A binder at this site had to cover exposed hydrophobic side chains on a helix while also accommodating the acidic residues and polar loops beside them, where displacing water is costly unless new hydrogen bonds replace it. The target was a thioredoxin-like fold domain-containing protein from Candidatus Altarchaeota, possibly a single domain of it, and the binder was a 74-residue minibinder. All structures and binding effects described here were computed, and none was measured.

Target sequence: MVKLILYTGTNCPKCPAAHEIVEEVANELGLVYDRDYVVKNIDEEEVMIEALQYQIASTPAIVINDEAVFIAEVPTKEELLDKLKN

Starting binder: MSKEEIKEQGEEAYEKLKRLFEKQGDEVEEFDISEEEFIEAFEEKKEENNEGLSPSSFAIEFYLEYKEAEKENN

Here is the predicted structure of the unmutated complex.
Amino acid sequence: MVKLILYTGTNCPKCPAAHEIVEEVANELGLVYDRDYVVKNIDEEEVMIEALQYQIASTPAIVINDEAVFIAEVPTKEELLDKLKN
Amino acid sequence: MSKEEIKEQGEEAYEKLKRLFEKQGDEVEEFDISEEEFIEAFEEKKEENNEGLSPSSFAIEFYLEYKEAEKENN
């Protein structure tokens, strides 16, 4: 039911922290990697083209259910949980 | 990162920008900036701010700014 994409980049200092938050929330909610959420690298060409469709030009970025909800920021766990509850 | 590596990333970003125009069906001949000017802009931005800047992110940002300017002029 939930679809979450975390966009990262190769040279992205904030991305490890965003990834950690996504993993903490996924573990708490029982989200399964590749079924409910994925992590993609924006420097891969296909991912770059996908990210353009969401108008994402900075990483880290989080798309939930086809809506870009965090761009160029690391959300708190609570902020991410709030976005996932509805 | 060395200046040579930053320049190489700028060249990669320019190729990605051309790829974005091609995939969106846009005419490449209409954007105003030369490859050399584009790479110089990348180098400047990389030196000012390293966070989250990659070849893809810069190309996307430039493309979106270009499309926004195009809408305002039409």

In the starting model, the binder's first and third helices lay against target M48, I49 and L52, with the third also reaching target I42 and A57. The binder loop leading into the third helix ran past target D43 and the target loop around N11. Each candidate was made from the running best and compared with it, beginning with this design.

The first candidate combined L20Y and I60V. Binder L20, in the first helix, had rested on target M48, and binder I60, in the third, on target I42, M48, L52 and A57. Predicted binding was far weaker, and no reliable complex emerged. Tyrosine may have crowded the hydrophobic patch, or valine may have left it underfilled, but the effects could not be separated.

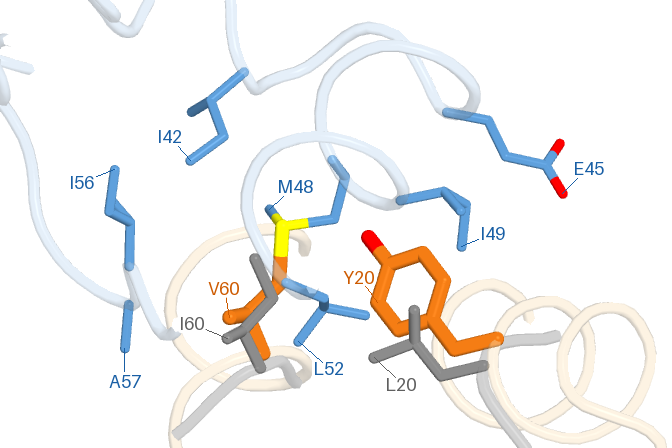
L20Y and I60V near target I42, M48, I49 and L52, with old side chains in gray, new ones in orange and target residues in blue. Each close-up shows one of several predicted models, with close polar atoms joined by dashes; the text goes by what most predictions agree on, which may be fewer bonds.

R19K altered a first-helix arginine that lay against target E45 and formed a salt bridge with it. The mutation was predicted to be neutral. Lysine kept the packing without the salt bridge, which suggested that this ion pair contributed little. Elsewhere, binder E51 traded its salt bridge to target K14 for contact with P13. The starting design remained the running best.

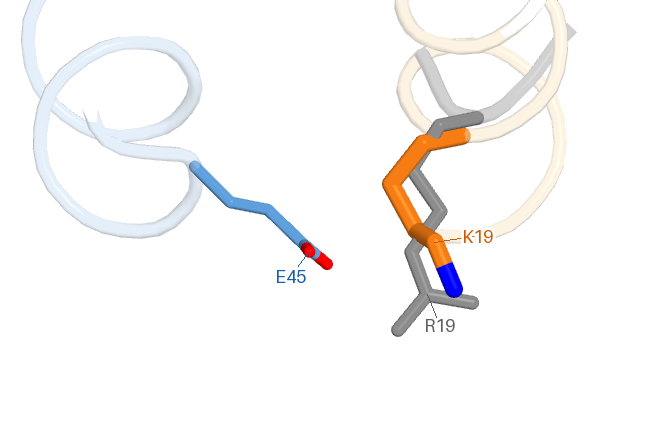
R19K beside target E45.

In Q24M, methionine replaced a first-helix glutamine that leaned on target L52. Predicted binding was about the same, and the mutation was not kept. Methionine made the same contact, so a more hydrophobic side chain apparently added little here.

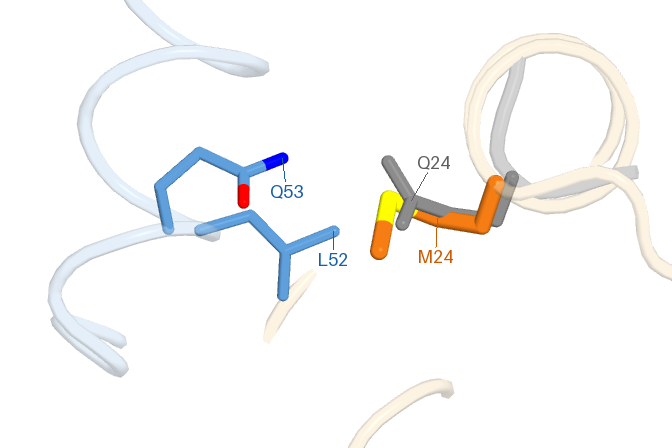
Q24M with target L52 and Q53.

L20P came paired with E61S, removing the leucine on target M48 and a third-helix glutamate that only grazed target A57. Together they were predicted to be deleterious. Proline contacted target I49 and binder L17 took over M48, while serine stayed marginal. Binder K23 and Q24 lost their target contacts, as did E51 its salt bridge. Proline lacks the backbone NH that a helix needs and may have distorted the first helix, although E61S could also have contributed.

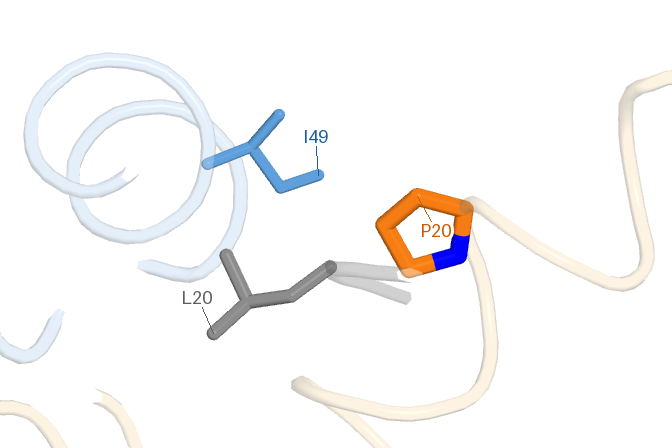
L20P near target I49, with the old binder superimposed on the new pose.

Another candidate carried K16V and K46Q. Binder K16, in the first helix, had hydrogen-bonded to the backbone of target D43 and lain across M48, whereas binder K46, in the second, just brushed target N11. Predicted binding fell sharply, leaving no trustworthy pose. Valine has neither lysine's reach nor its amino group, making K16V the likelier cause, though this pair did not establish it.

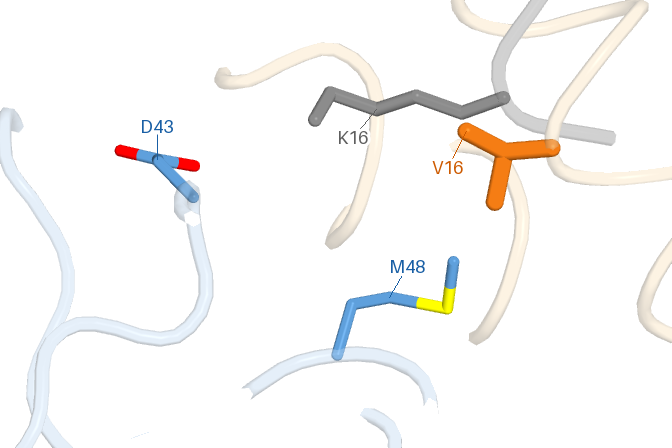
K16V near target D43 and M48.

G52L put a large side chain on a binder loop glycine that had been at the fringe of target C12, P13 and T59. The predicted effect was neutral, so glycine stayed. Leucine only skimmed target N11, apparently finding no surface to bury itself against. Binder S57 gained a hydrogen bond to the backbone of target A57, and the E51 salt bridge disappeared.

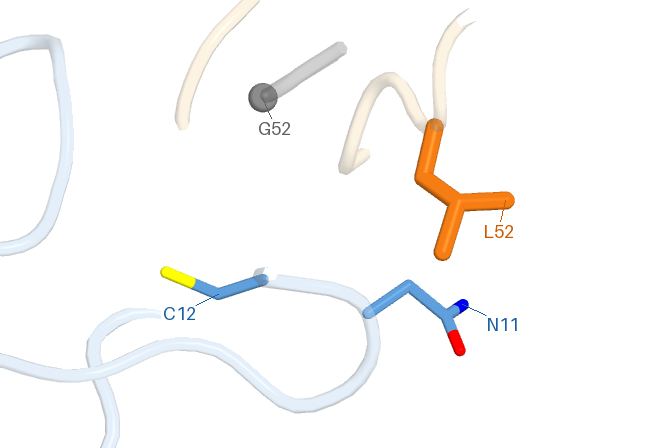
G52L near target N11 and C12, with the old binder overlaid on the new pose.

K16I and K46E then replaced the same lysines, one bound to target D43 and M48 and the other at the edge of N11. This combination was predicted to be strongly deleterious, and the binder could not be placed with confidence. Isoleucine, like valine, cannot donate a side-chain hydrogen bond, but the charge reversal at binder position 46 remained another possible cause.

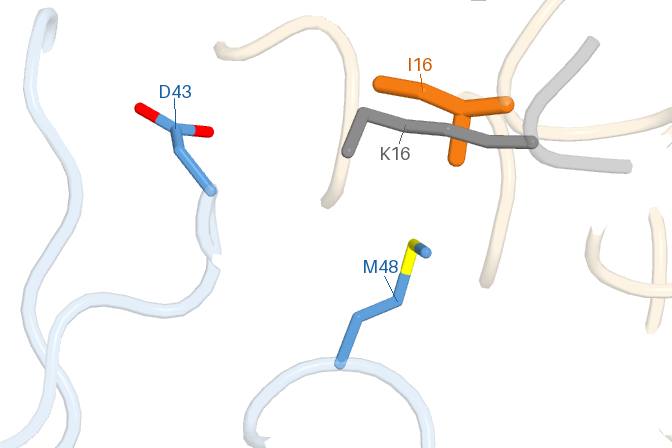
K16I near target D43 and M48.

S54D changed a binder loop serine that hydrogen-bonded to target D43. Predicted binding was stronger, and this candidate became the running best. The aspartate accepted hydrogen bonds from the backbone of target T10 and N11, also bonded to the N11 side chain, and packed against G9, N11 and D43. Binder L20 additionally reached target I49. Backbone NH groups in a loop make good partners for a carboxylate, and these bonds probably outweighed repulsion from the nearby target D43.

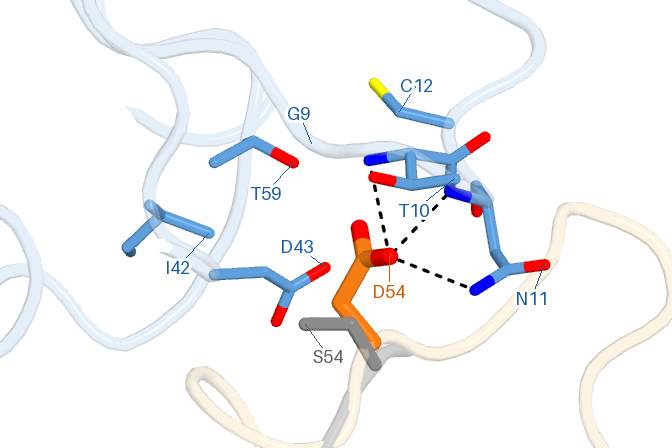
S54D among target G9, T10, N11, I42, D43 and T59.

With D54 in place, L20T substituted the leucine that now covered both target M48 and I49. Predicted binding was much weaker, with no dependable pose. Threonine is shorter, polar and less suited to a helix, so it plausibly failed to cover these hydrophobic side chains. Leucine had now been preferred over every replacement tried, although only this one came alone.

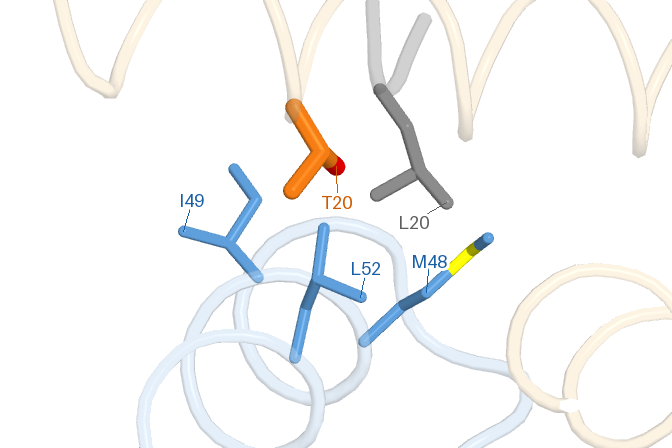
L20T near target M48, I49 and L52.

K16R kept the positive charge of the lysine that engaged the target D43 backbone and M48. It was predicted to be deleterious. Arginine preserved both interactions and added packing on D43, but binder L20 lost target I49 and the E51 salt bridge broke. The bulkier guanidinium group may have nudged the helix out of position. Charge and a hydrogen-bond donor seemed insufficient without lysine's slimmer shape.

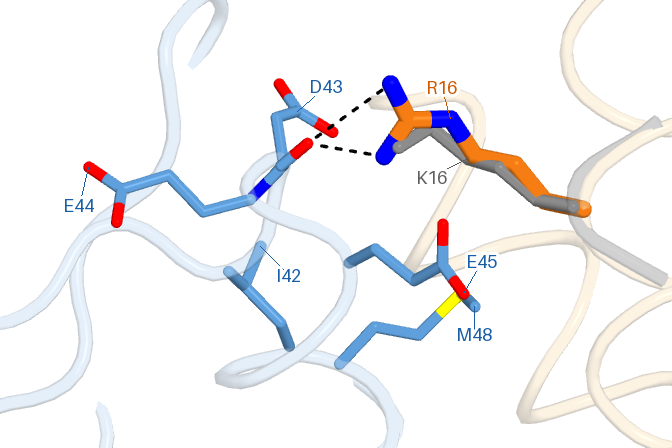
K16R with target I42, D43, E45 and M48.

E61T replaced the third-helix glutamate that lay at the margin of target A57. The candidate had weaker predicted binding. Threonine was just as peripheral, and the only loss was the E51 salt bridge, which neutral candidates had also lost, so the contacts did not explain the result. Threonine and the earlier serine both favor helices less than glutamate does, which offered one possible reason.

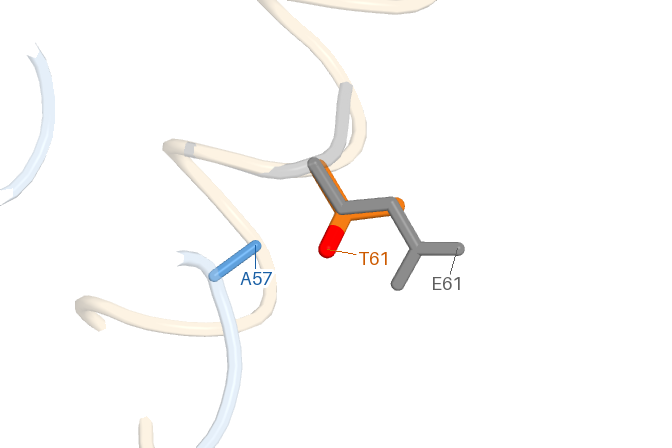
E61T beside target A57.

G52A added a methyl group to the loop glycine, which in the running best sat just short of packing on target N11 and P13. This was predicted to be beneficial and was carried forward. Alanine packed on target P13, and binder D54 gained contact with T10, while the E51 salt bridge was lost. A methyl group seemed to fit against the proline ring where leucine had not, although leucine had been tried before D54 was present.

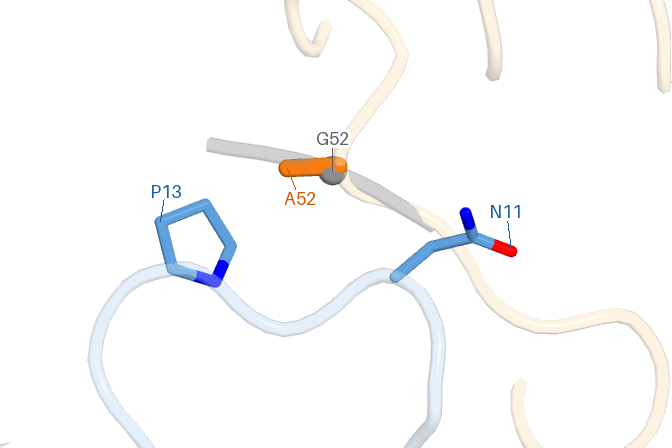
G52A next to target N11 and P13.

K16I was then made by itself, again removing the lysine that spanned target D43 and M48. Predicted binding dropped steeply, and no credible complex was obtained. The mutation therefore needed no accompanying change at binder position 46 to be damaging. A short, branched hydrocarbon presumably could not substitute for a flexible chain that both covered methionine and reached a backbone carbonyl.

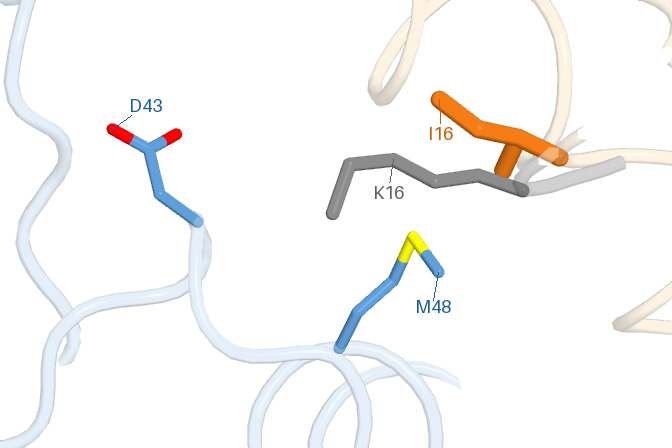
K16I alone, near target D43 and M48.

Q9E and L64Y were introduced together. Binder Q9, in the first helix, had hydrogen-bonded to target N11, and binder L64, in the third, had packed on target L52 and Q55. The pair was predicted to be deleterious. Glutamate lost the hydrogen bond. Tyrosine kept the packing and bonded to the target L52 backbone, while binder L20, S57 and I60 gained contacts with target L52, A57 and I56, respectively. Losing the amide and adding negative charge near binder D54 may have outweighed these gains, but neither mutation was isolated.

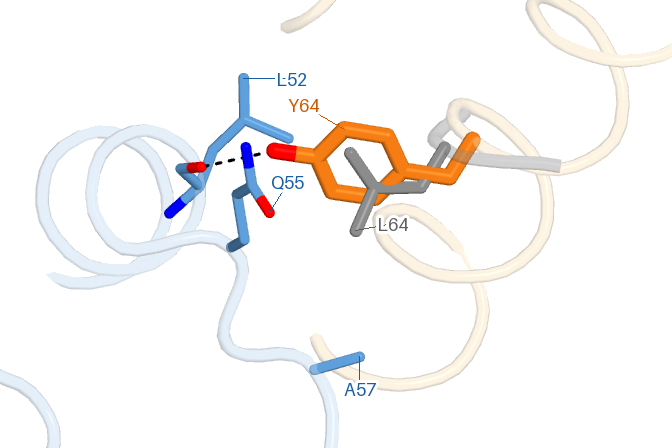
L64Y with target L52, Q55 and A57.

K46M and S57A changed two lightly engaged binder residues: the second-helix lysine near target N11, and a third-helix serine bordering target I42, A57 and S58. Predicted binding was stronger, and both entered the running best. Methionine remained peripheral, while the new alanine packed on target A57. The binder L53 backbone gained a hydrogen bond to target N11. Binder D54 gave up packing on target T10, N11 and D43 for contact with I42 and a hydrogen bond to T59. A small, helix-favoring residue may have let the loop settle closer, but the credit belonged to the pair.

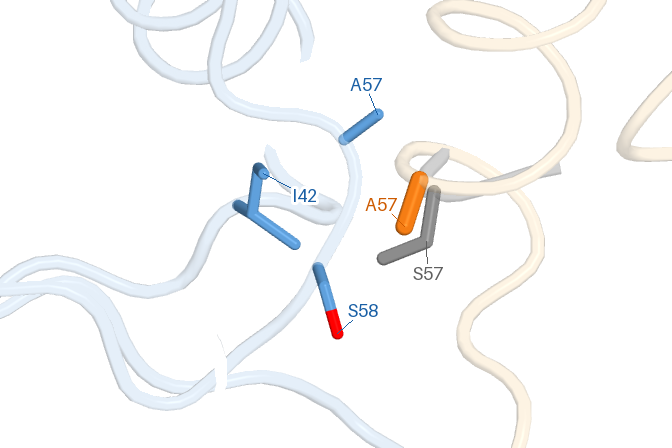
S57A among target I42, A57 and S58.

A57R replaced that new binder alanine, which rested on target A57. The mutation was predicted to be severely deleterious, and no convincing pose was found. Serine and alanine had both fitted here, so the long, charged arginine probably had no room against the target loop.

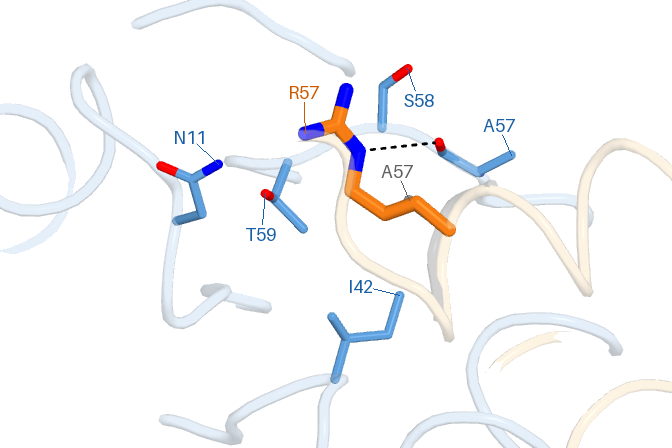
A57R near target N11, I42, A57, S58 and T59.

E51D shortened a binder loop glutamate that by now made only glancing contact with target N11. Predicted binding was essentially unchanged, and glutamate was retained. Aspartate was equally marginal, as might be expected of a residue that no longer reached target K14.

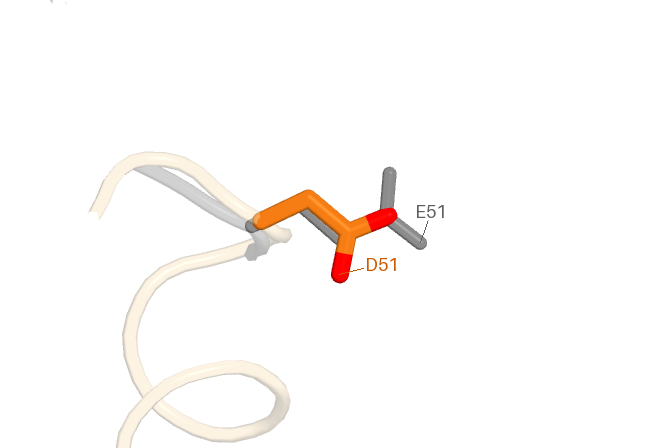
E51D, with no target residue close enough to be drawn.

S56A removed a hydroxyl near the start of the third helix. The serine had packed on target I42, D43 and M48, hydrogen-bonding to the I42 backbone and, through both side chain and backbone, to D43. The change was predicted to be neutral and was not adopted. Alanine kept the packing and the backbone bond to D43, though binder A57 lost its contact with target A57. Close fit apparently mattered more than the hydroxyl.

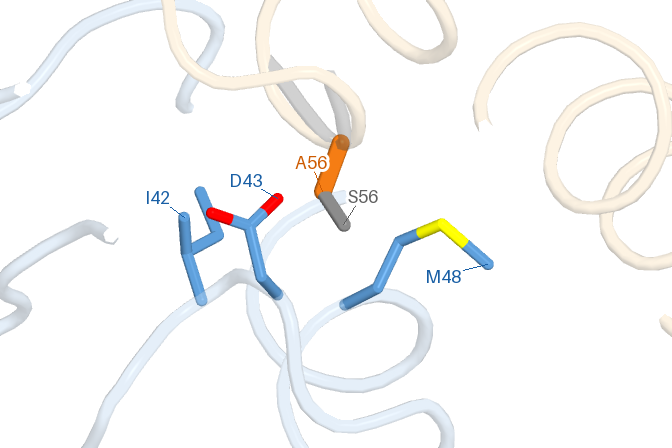
S56A against target I42, D43 and M48.

The best design overall carried K46M, G52A, S54D and S57A. Its predicted binding was far stronger than that of the starting design, and its interface was modelled with confidence.

Final binder: MSKEEIKEQGEEAYEKLKRLFEKQGDEVEEFDISEEEFIEAFEEKMEENNEALDPSAFAIEFYLEYKEAEKENN

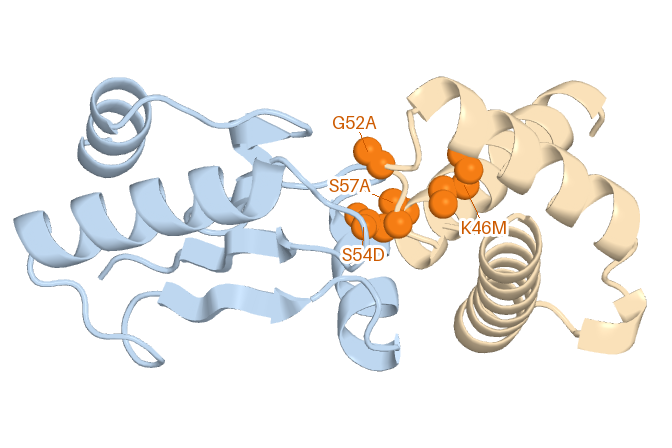
The final complex, with the target in pale blue, the binder in pale orange and the side chains that differ from the start as orange spheres.

The predictions favored a binder that covered the target's hydrophobic helix and also hydrogen-bonded to its loops. On the helix side, that meant leucine at binder position 20 over target M48, and lysine at 16 reaching across M48 to the D43 backbone. Binder I60, Y63 and L64 completed the cover around target L52, though none was varied alone. On the loop side, they favored aspartate at binder position 54 facing the backbone of target T10 and N11, alanine at 52 against target P13, and small side chains at 56 and 57. Methionine at 46 was supported only together with alanine at 57.

The tested replacements at binder positions 19, 24 and 51 made little predicted difference, and the salt bridges to target E45 and K14 appeared dispensable. The predictions argued against branched residues or arginine at binder position 16, giving up leucine at 20, a bulky charged side chain at 57, and threonine in place of the helical glutamate at 61.